The target is a MarR family transcriptional regulator from Paenibacillus.

Target sequence: MRNNIIEELSEHFMIIMPLLQKKIFDSISAEEIPPVRLSPASGRVLILLHELRRAIVSDLSEQLNISRPNMTPLLEKLVRQELVERIPCENDRRNIYIQITPKGDWVCSEFQRVISGKIKDMLSVYDDIDLSELIVHMNKLKSILLKLPK

Starting minibinder sequence: MSLKELFDQLYDELREEYADRPGVQEALDEYRGEAFEHVKYTAKKADNPDLVLIVRSVLNEYIFMILLFGAPR

Structure prediction before any mutation:
């Protein structure tokens, strides 16, 4: 019984996440997004730095599951596009801070604005009863997921 | 089923979902090798991994990033 419940929940998560992602992205036109072209790995680094503002390379490597040697070329591409910058750590010369630039911040913020707008458009087709019920379930899911160890 | 075979099956399914968007399919092809290396690295770090979950999670991240940054205009 317990294993059947875990399997069913896993299947639901594996369906829901790509379904939502597809619904959102099918509505986004190329003209709505910044003309920035990055590999998926470089994009993951940029989005994490948008959240953190500044980080050392080892923290980025750990959080993204990207090896430290593979981080170097990804960061080089981001620096070349002026989306991030390297800042030497004066107190630890073996570490370099990576910091998002104003251009990088703007790119990420524009994507967030477009995505948020598409989410609001998608939700606007539901009536108030459905929305009220959905937010109750979303709050419960959030509280359960926050119990997961880091 | 090997990790490579599982990855290839799920990646081809993802690619087929975007048959109406050739630019996305081209980007999926371009970054396929990178995606598999990421899957391998993540699976190696996991203790007793759920391989289907790992592959699908990586693919979700990769298609998300391709849609944001990776497809031609």
């Amino acid at each position: 019984m317990r294993n059947n419940i875990i399997e069913e929940l896993s299947e639901h998560f594996m369906i829901i996440m790509p379904l939502l992602q597809k619904k959102i992205f099918d509505s986004i036109s190329a003209e709505e997004i910044p003309p920035v072209r990055l590999s998926p790995a470089s994009g993951r680094v940029l989005i994490l730095l948008h959240e953190l503002r500044r980080a050392i390379v080892s923290d980025l490597s750990e959080q993204l599951n990207i090896s430290r040697p593979n981080m170097t070329p990804l960061l080089e591409k981001l620096v070349r596009q002026e989306l991030v910058e390297r800042i030497p750590c004066e107190n630890d010369r073996r570490n370099i801070y990576i910091q998002i630039t104003p251009k990088g911040d703007w790119v990420c913020s524009e994507f967030q604005r477009v995505i948020s707008g598409k989410i609001k458009d998608m939700l606007s087709v539901y009536d108030d009863i459905d929305l009220s019920e959905l937010i109750v379930h979303m709050n419960k899911l959030k509280s359960i997921l926050l119990k997961l160890p880091k | 089923m090997s990790l490579k075979e599982l990855f290839d099956q799920l990646y081809d399914e993802l690619r087929e979902e975007y048959a109406d968007r050739p630019g996305v399919q081209e980007a999926l092809d371009e970054y396929r090798g990178e995606a598999f290396e990421h899957v391998k690295y993540t699976a190696k770090k996991a203790d007793n991994p759920d391989l289907v979950l790992i592959v699908r999670s990586v693919l979700n991240e990769y298609i998300f990033m391709i849609l944001l940054f990776g497809a031609p205009r």

All structures and binding outcomes described here are computed predictions, not measurements.

## Glu61Met and Phe69Ala

Changing Glu61 to Met and Phe69 to Ala, both in the binder's third helix, is predicted to diminish binding. Met61 lies against the target's Arg44 but cannot keep glutamate's salt bridge. Phe69 fills a hydrophobic pocket formed by target Leu38, Gly43, Leu46, Ile47 and Phe111, which alanine scarcely reaches. Either loss could be responsible.

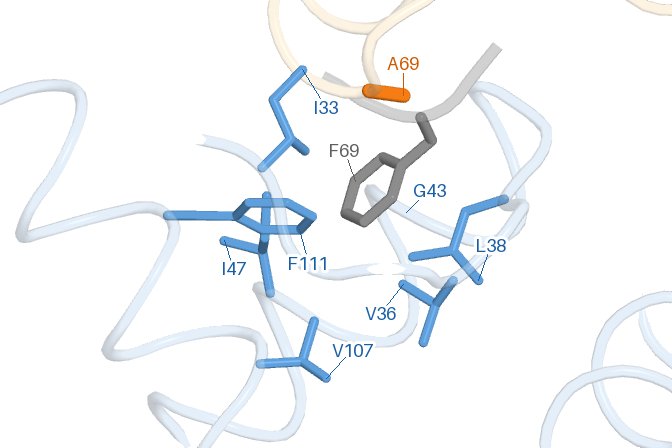
Phe69Ala near target Leu38, Ile47 and Phe111, with the old side chain gray, the new one orange and target residues blue. Dashes in these pictures mark polar contacts in a single prediction; the text goes by what most predictions agree on, which may be fewer bonds.

## Tyr18Phe and Tyr31His

With Tyr18Phe in the first helix and Tyr31His in the second, computed binding goes down. Position 18 only grazes target Lys22 with either ring, and His31 rests on target Ser39 and Pro40 as tyrosine does. The contacts offer no clear explanation, though the smaller, more polar histidine may cover the proline less well.

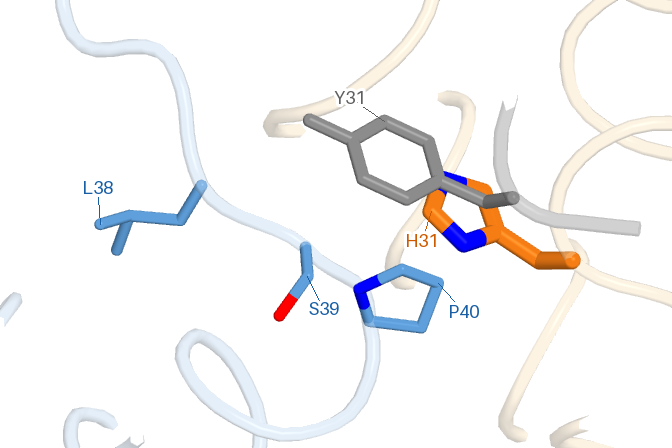
Tyr31His beside target Leu38, Ser39 and Pro40.

## Leu68Val and Phe69Gln

The mutant combining Leu68Val and Phe69Gln is predicted to destabilize the complex. Val68 keeps target Phe25 but exchanges Phe111 for Ile115. Gln69 hydrogen-bonds to the target's Leu38 backbone but loses Gly43, Leu46 and Ile47. A polar amide is probably a poor match for this greasy surface.

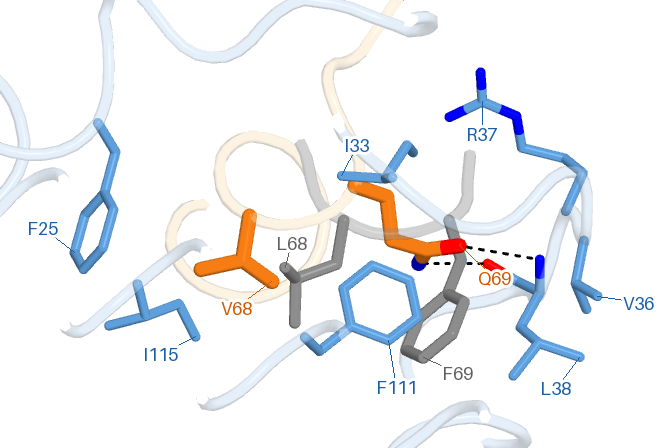
Leu68Val and Phe69Gln among target Phe25, Leu38, Phe111 and Ile115.

## Phe69Ile and Arg73Asp

For Phe69Ile with Arg73Asp, at the binder's C terminus, the predicted effect is negative. Ile69 retains only target Leu38 and Phe111, and Asp73 gives up arginine's packing against target Ala30 and Ile33. Binder Leu68 also slips off target Phe25, so the cost may be spread along this end of the binder.

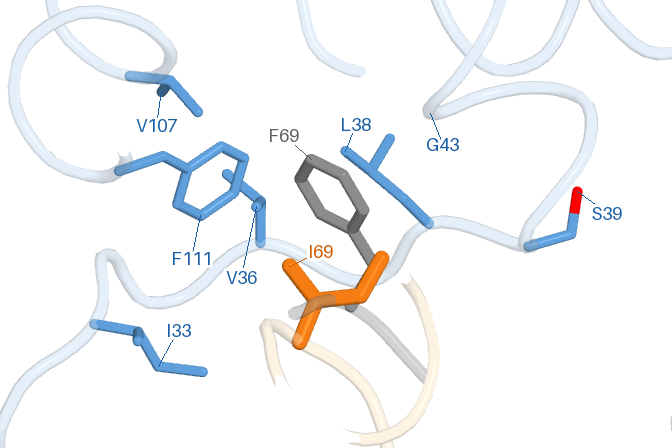
Phe69Ile near target Ile33, Leu38 and Phe111.

## Glu61Gln and Tyr62Thr

Glu61Gln and Tyr62Thr, neighbors in the third helix, are together predicted to boost binding. Gln61 replaces the salt bridge to target Arg44 with a hydrogen bond, and the smaller Thr62 still touches target Pro40. Binder Glu34 and Lys45 gain hydrogen bonds to target Ser39 and the Glu62 backbone, respectively, which suggests that the second helix seats better. This mutant becomes the best design so far, and both changes are carried forward.

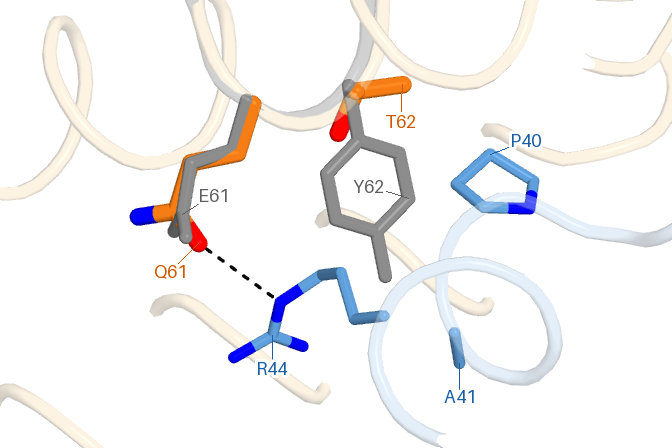
Glu61Gln and Tyr62Thr facing target Pro40, Ala41 and Arg44.

## Glu34Arg and Asn60Asp

Computed binding goes down sharply with Glu34Arg in the second helix and Asn60Asp in the third. In the best design so far, Glu34 hydrogen-bonds to target Ser39 and the Ala41 backbone, and Asn60 to target Gln21. The mutant has no reliably predicted placement, so its contacts are unknown, but arginine cannot take over a carboxylate's role as a hydrogen-bond acceptor.

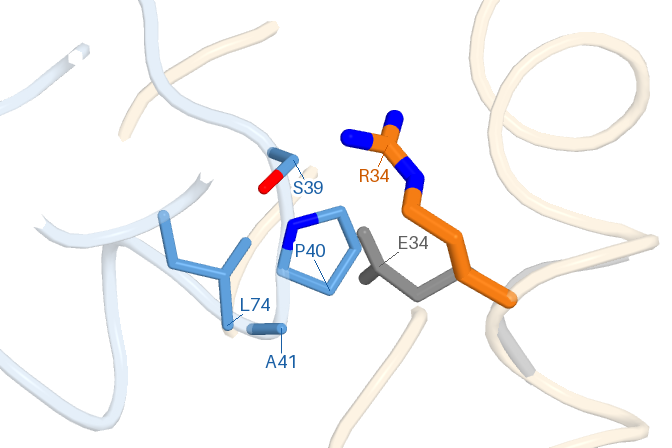
Glu34Arg near target Ser39, Pro40 and Ala41, with the mutant laid onto the earlier design's pose.

## Gln61Asn and Pro72Glu

Pairing Gln61Asn with Pro72Glu, in the C-terminal loop, is predicted to diminish binding. Asn61 still hydrogen-bonds to target Arg44, and position 72 stays peripheral. However, binder Ile66 loses target Pro40 and binder Leu68 loses target Phe25. The shorter amide or the altered loop may shift the third helix.

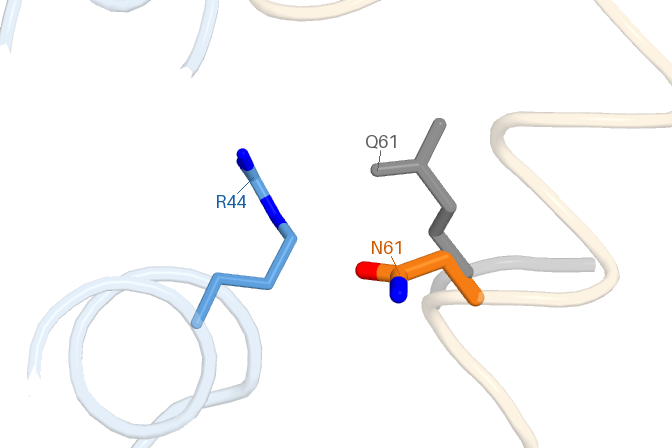
Gln61Asn beside target Arg44.

## Met65Ser and Pro72Tyr

The predicted effect of Met65Ser with Pro72Tyr is negative. Met65 extends from the third helix across target Pro40, Gly43, Arg44 and Ile47, whereas serine reaches only Pro40. Tyr72 merely brushes target Ile28, Ser29 and Ala30, and probably cannot make up for the lost nonpolar packing.

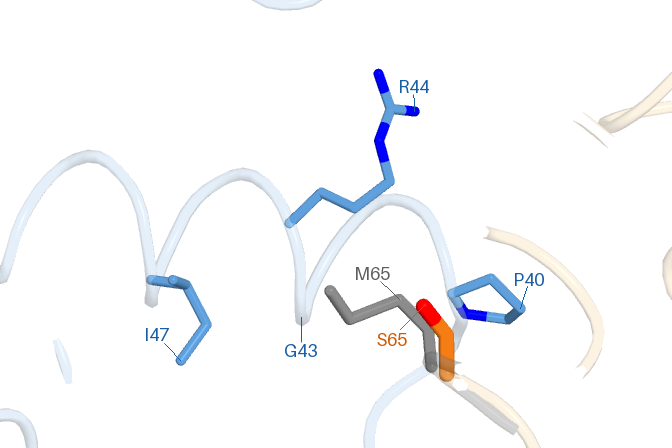
Met65Ser against target Pro40, Gly43, Arg44 and Ile47.

## Glu17Met and Glu34Arg

When Glu17Met in the first helix accompanies Glu34Arg, computed binding goes down. Met17 gains packing against target Pro18 and Lys22, but Arg34 holds no lasting contact, abandoning target Ser39 and Ala41. Binder His38 and Lys45 lose hydrogen bonds as well. Both mutants containing Arg34 fall behind, which suggests that the glutamate helps anchor the second helix.

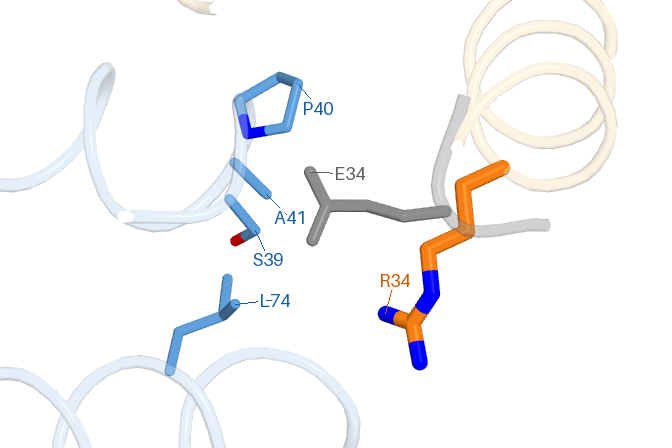
Glu34Arg beside target Ser39, Pro40 and Ala41.

## Gln61Lys and Leu68Tyr

Gln61Lys with Leu68Tyr is predicted to destabilize the complex severely. Lys61 replaces the hydrogen bond to target Arg44 with a nearby positive charge, which likely repels it, and binder His38 also loses its bond to that arginine. Tyr68 adds target Ile47 and Ile115 to leucine's contacts, but its bulk and hydroxyl may carry costs of their own.

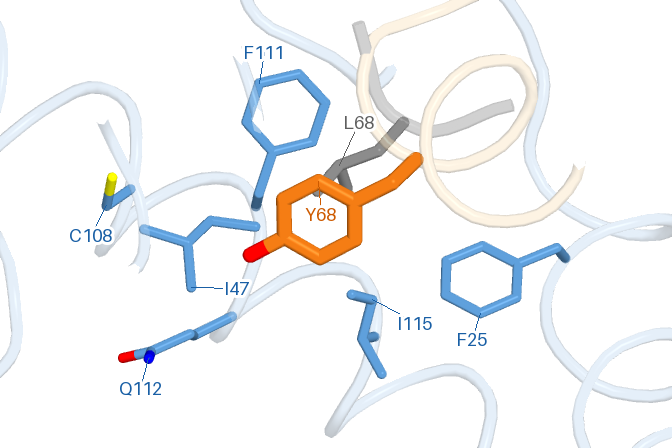
Leu68Tyr among target Phe25, Ile47, Phe111 and Ile115.

## Ile66Thr and Phe69Asp

With Ile66Thr and Phe69Asp, the predicted effect is strongly negative, and the binder cannot be placed with confidence. Ile66 ordinarily rests on target Pro40, and Phe69 occupies the pocket between target Leu38 and Phe111. Both replacements are more polar, and burying aspartate's charge there would be especially costly.

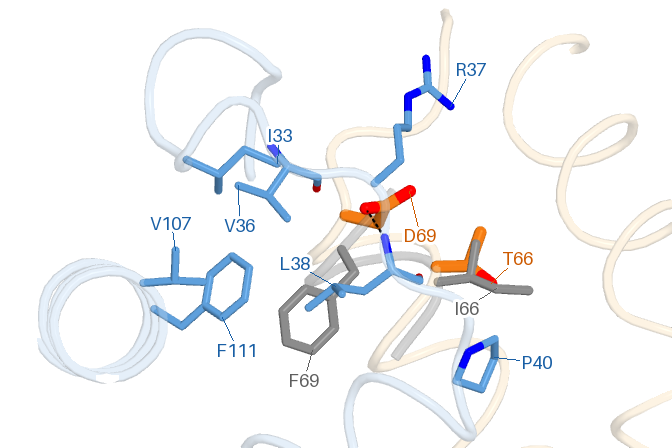
Ile66Thr and Phe69Asp near target Leu38, Pro40 and Phe111.

## Leu68Lys and Phe69Met

Leu68Lys and Phe69Met together are predicted to diminish binding greatly. Lys68 leaves target Phe25 and Phe111 and touches only Ile115, while Met69 keeps only Leu38. Neither now engages Phe111, and binder Thr62 and Ile66 lose target Pro40, suggesting that the third helix's hydrophobic face has loosened.

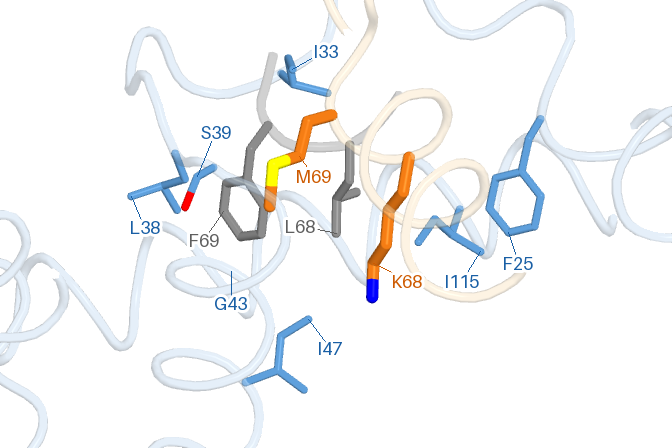
Leu68Lys and Phe69Met near target Phe25, Leu38, Ile47 and Ile115.

## Leu53His and Phe69Val

Computed binding goes down for Leu53His with Phe69Val. Leu53, early in the third helix, only skims target Met14, so histidine has little contact to lose. Val69 holds target Leu38 alone and appears too short to span the pocket. Binder Ile66 and Leu68 lose packing too.

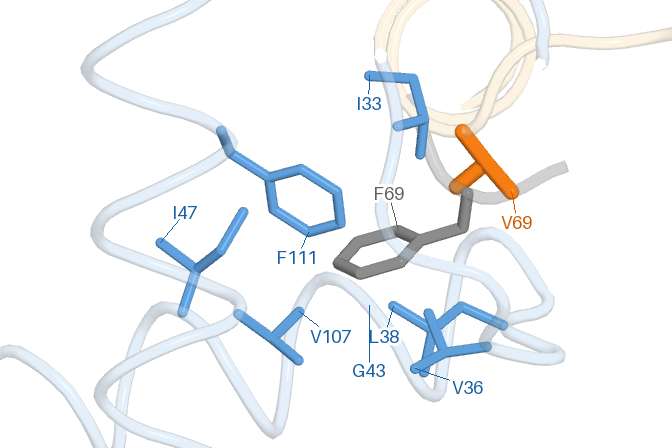
Phe69Val near target Leu38, Ile47 and Phe111.

## Phe64Ile and Phe69Leu

Phe64Ile and Phe69Leu, both in the third helix, are predicted to stabilize the complex. Ile64 preserves the packing against target Gln21 and Phe25, and Leu69 keeps Leu38 and Phe111. Binder Tyr18 and Arg21 gain hydrogen bonds to target Asp26.

Ile69 reaches the same target residues in a less favorable mutant, so those contacts alone do not explain the gain. Leucine may suit the helix better, or Ile64 may supply the benefit. Both changes are carried forward in the new best design so far.

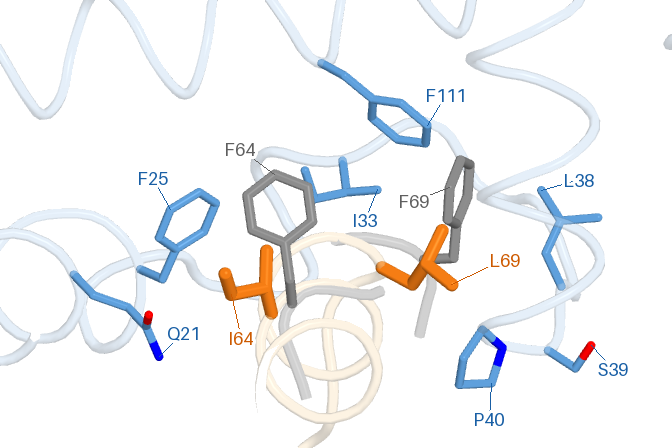
Phe64Ile and Phe69Leu against target Gln21, Phe25, Leu38 and Phe111.

## Tyr31Phe and Gly70Ala

Tyr31Phe with Gly70Ala, just past the third helix, is predicted to diminish binding markedly. Phe31 still rests on target Ser39 and Pro40, and position 70 trades a faint contact with target Ala30 and Ile33 for one with Arg37. These contacts do not account for so large a drop. The tyrosine hydroxyl may matter, as may glycine's freedom to turn the backbone.

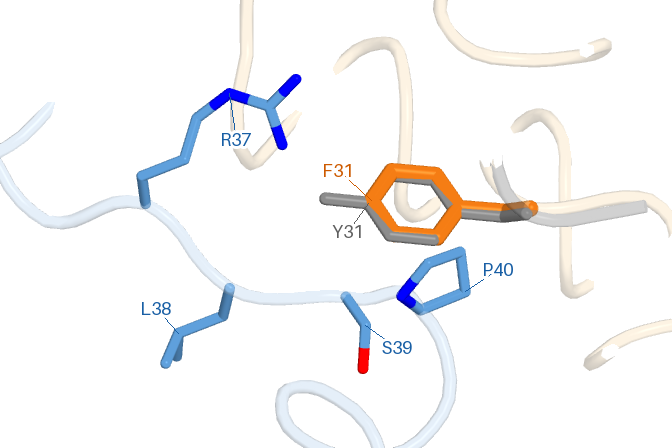
Tyr31Phe beside target Leu38, Ser39 and Pro40.

## Arg15Lys and Gly70Ala

For Arg15Lys in the first helix with Gly70Ala, the predicted effect is negative. Neither new side chain contacts the target consistently, yet binder Ile66 and Leu68 lose target Pro40 and Phe25, respectively. Since Arg15Lys is conservative, Ala70 is the likelier cause. The larger drop in the previous mutant hints that Tyr31Phe adds its own penalty.

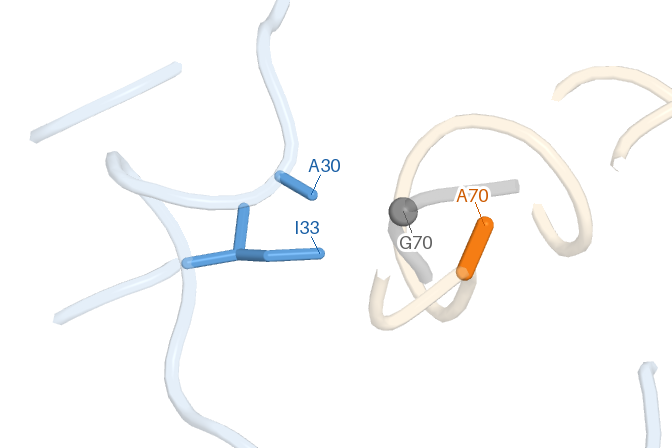
Gly70Ala near target Ala30 and Ile33.

## The final design and the target's preferences

The best design overall carries Glu61Gln, Tyr62Thr, Phe64Ile and Phe69Leu. Its computed binding is far above that of the starting design, and its interface is predicted with confidence.

Final sequence: MSLKELFDQLYDELREEYADRPGVQEALDEYRGEAFEHVKYTAKKADNPDLVLIVRSVLNQTIIMILLLGAPR

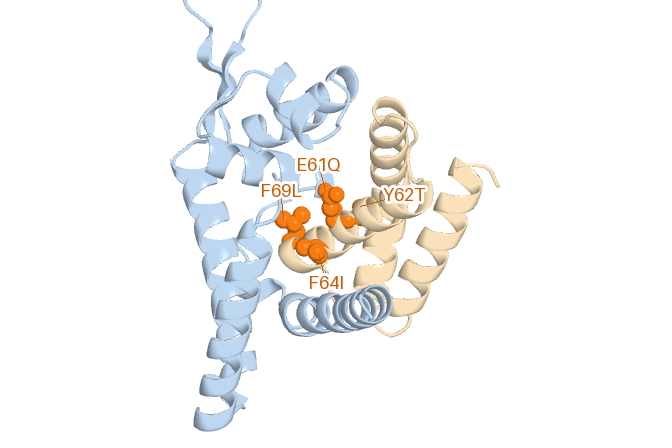
The final complex, with the target pale blue, the binder pale orange and the side chains that differ from the start as orange spheres.

The predictions favor a continuous hydrophobic face on the binder's third helix. Ile64, Leu67 and Leu68 cover target Phe25, Met65 stretches from target Pro40 to Ile47, Ile66 rests on Pro40, and Leu69 meets target Leu38 and Phe111. Medium to large nonpolar side chains suit this face, and aromatic rings are not required at 64 or 69.

Around it, the predictions favor specific polar partners: Glu34 for target Ser39 and Ala41, Asn60 for target Gln21, and Gln61 and His38 for target Arg44. Binder Tyr41 and Lys45 engage the region around target Asn65, although neither is varied here. Tyr31 and Gly70 appear worth keeping.

Because every mutant carries a pair of changes, the individual preferences remain inferences. With that caution, the predictions argue against positive charge at binder positions 34 and 61, and against small, polar or charged side chains at 65, 68 and 69.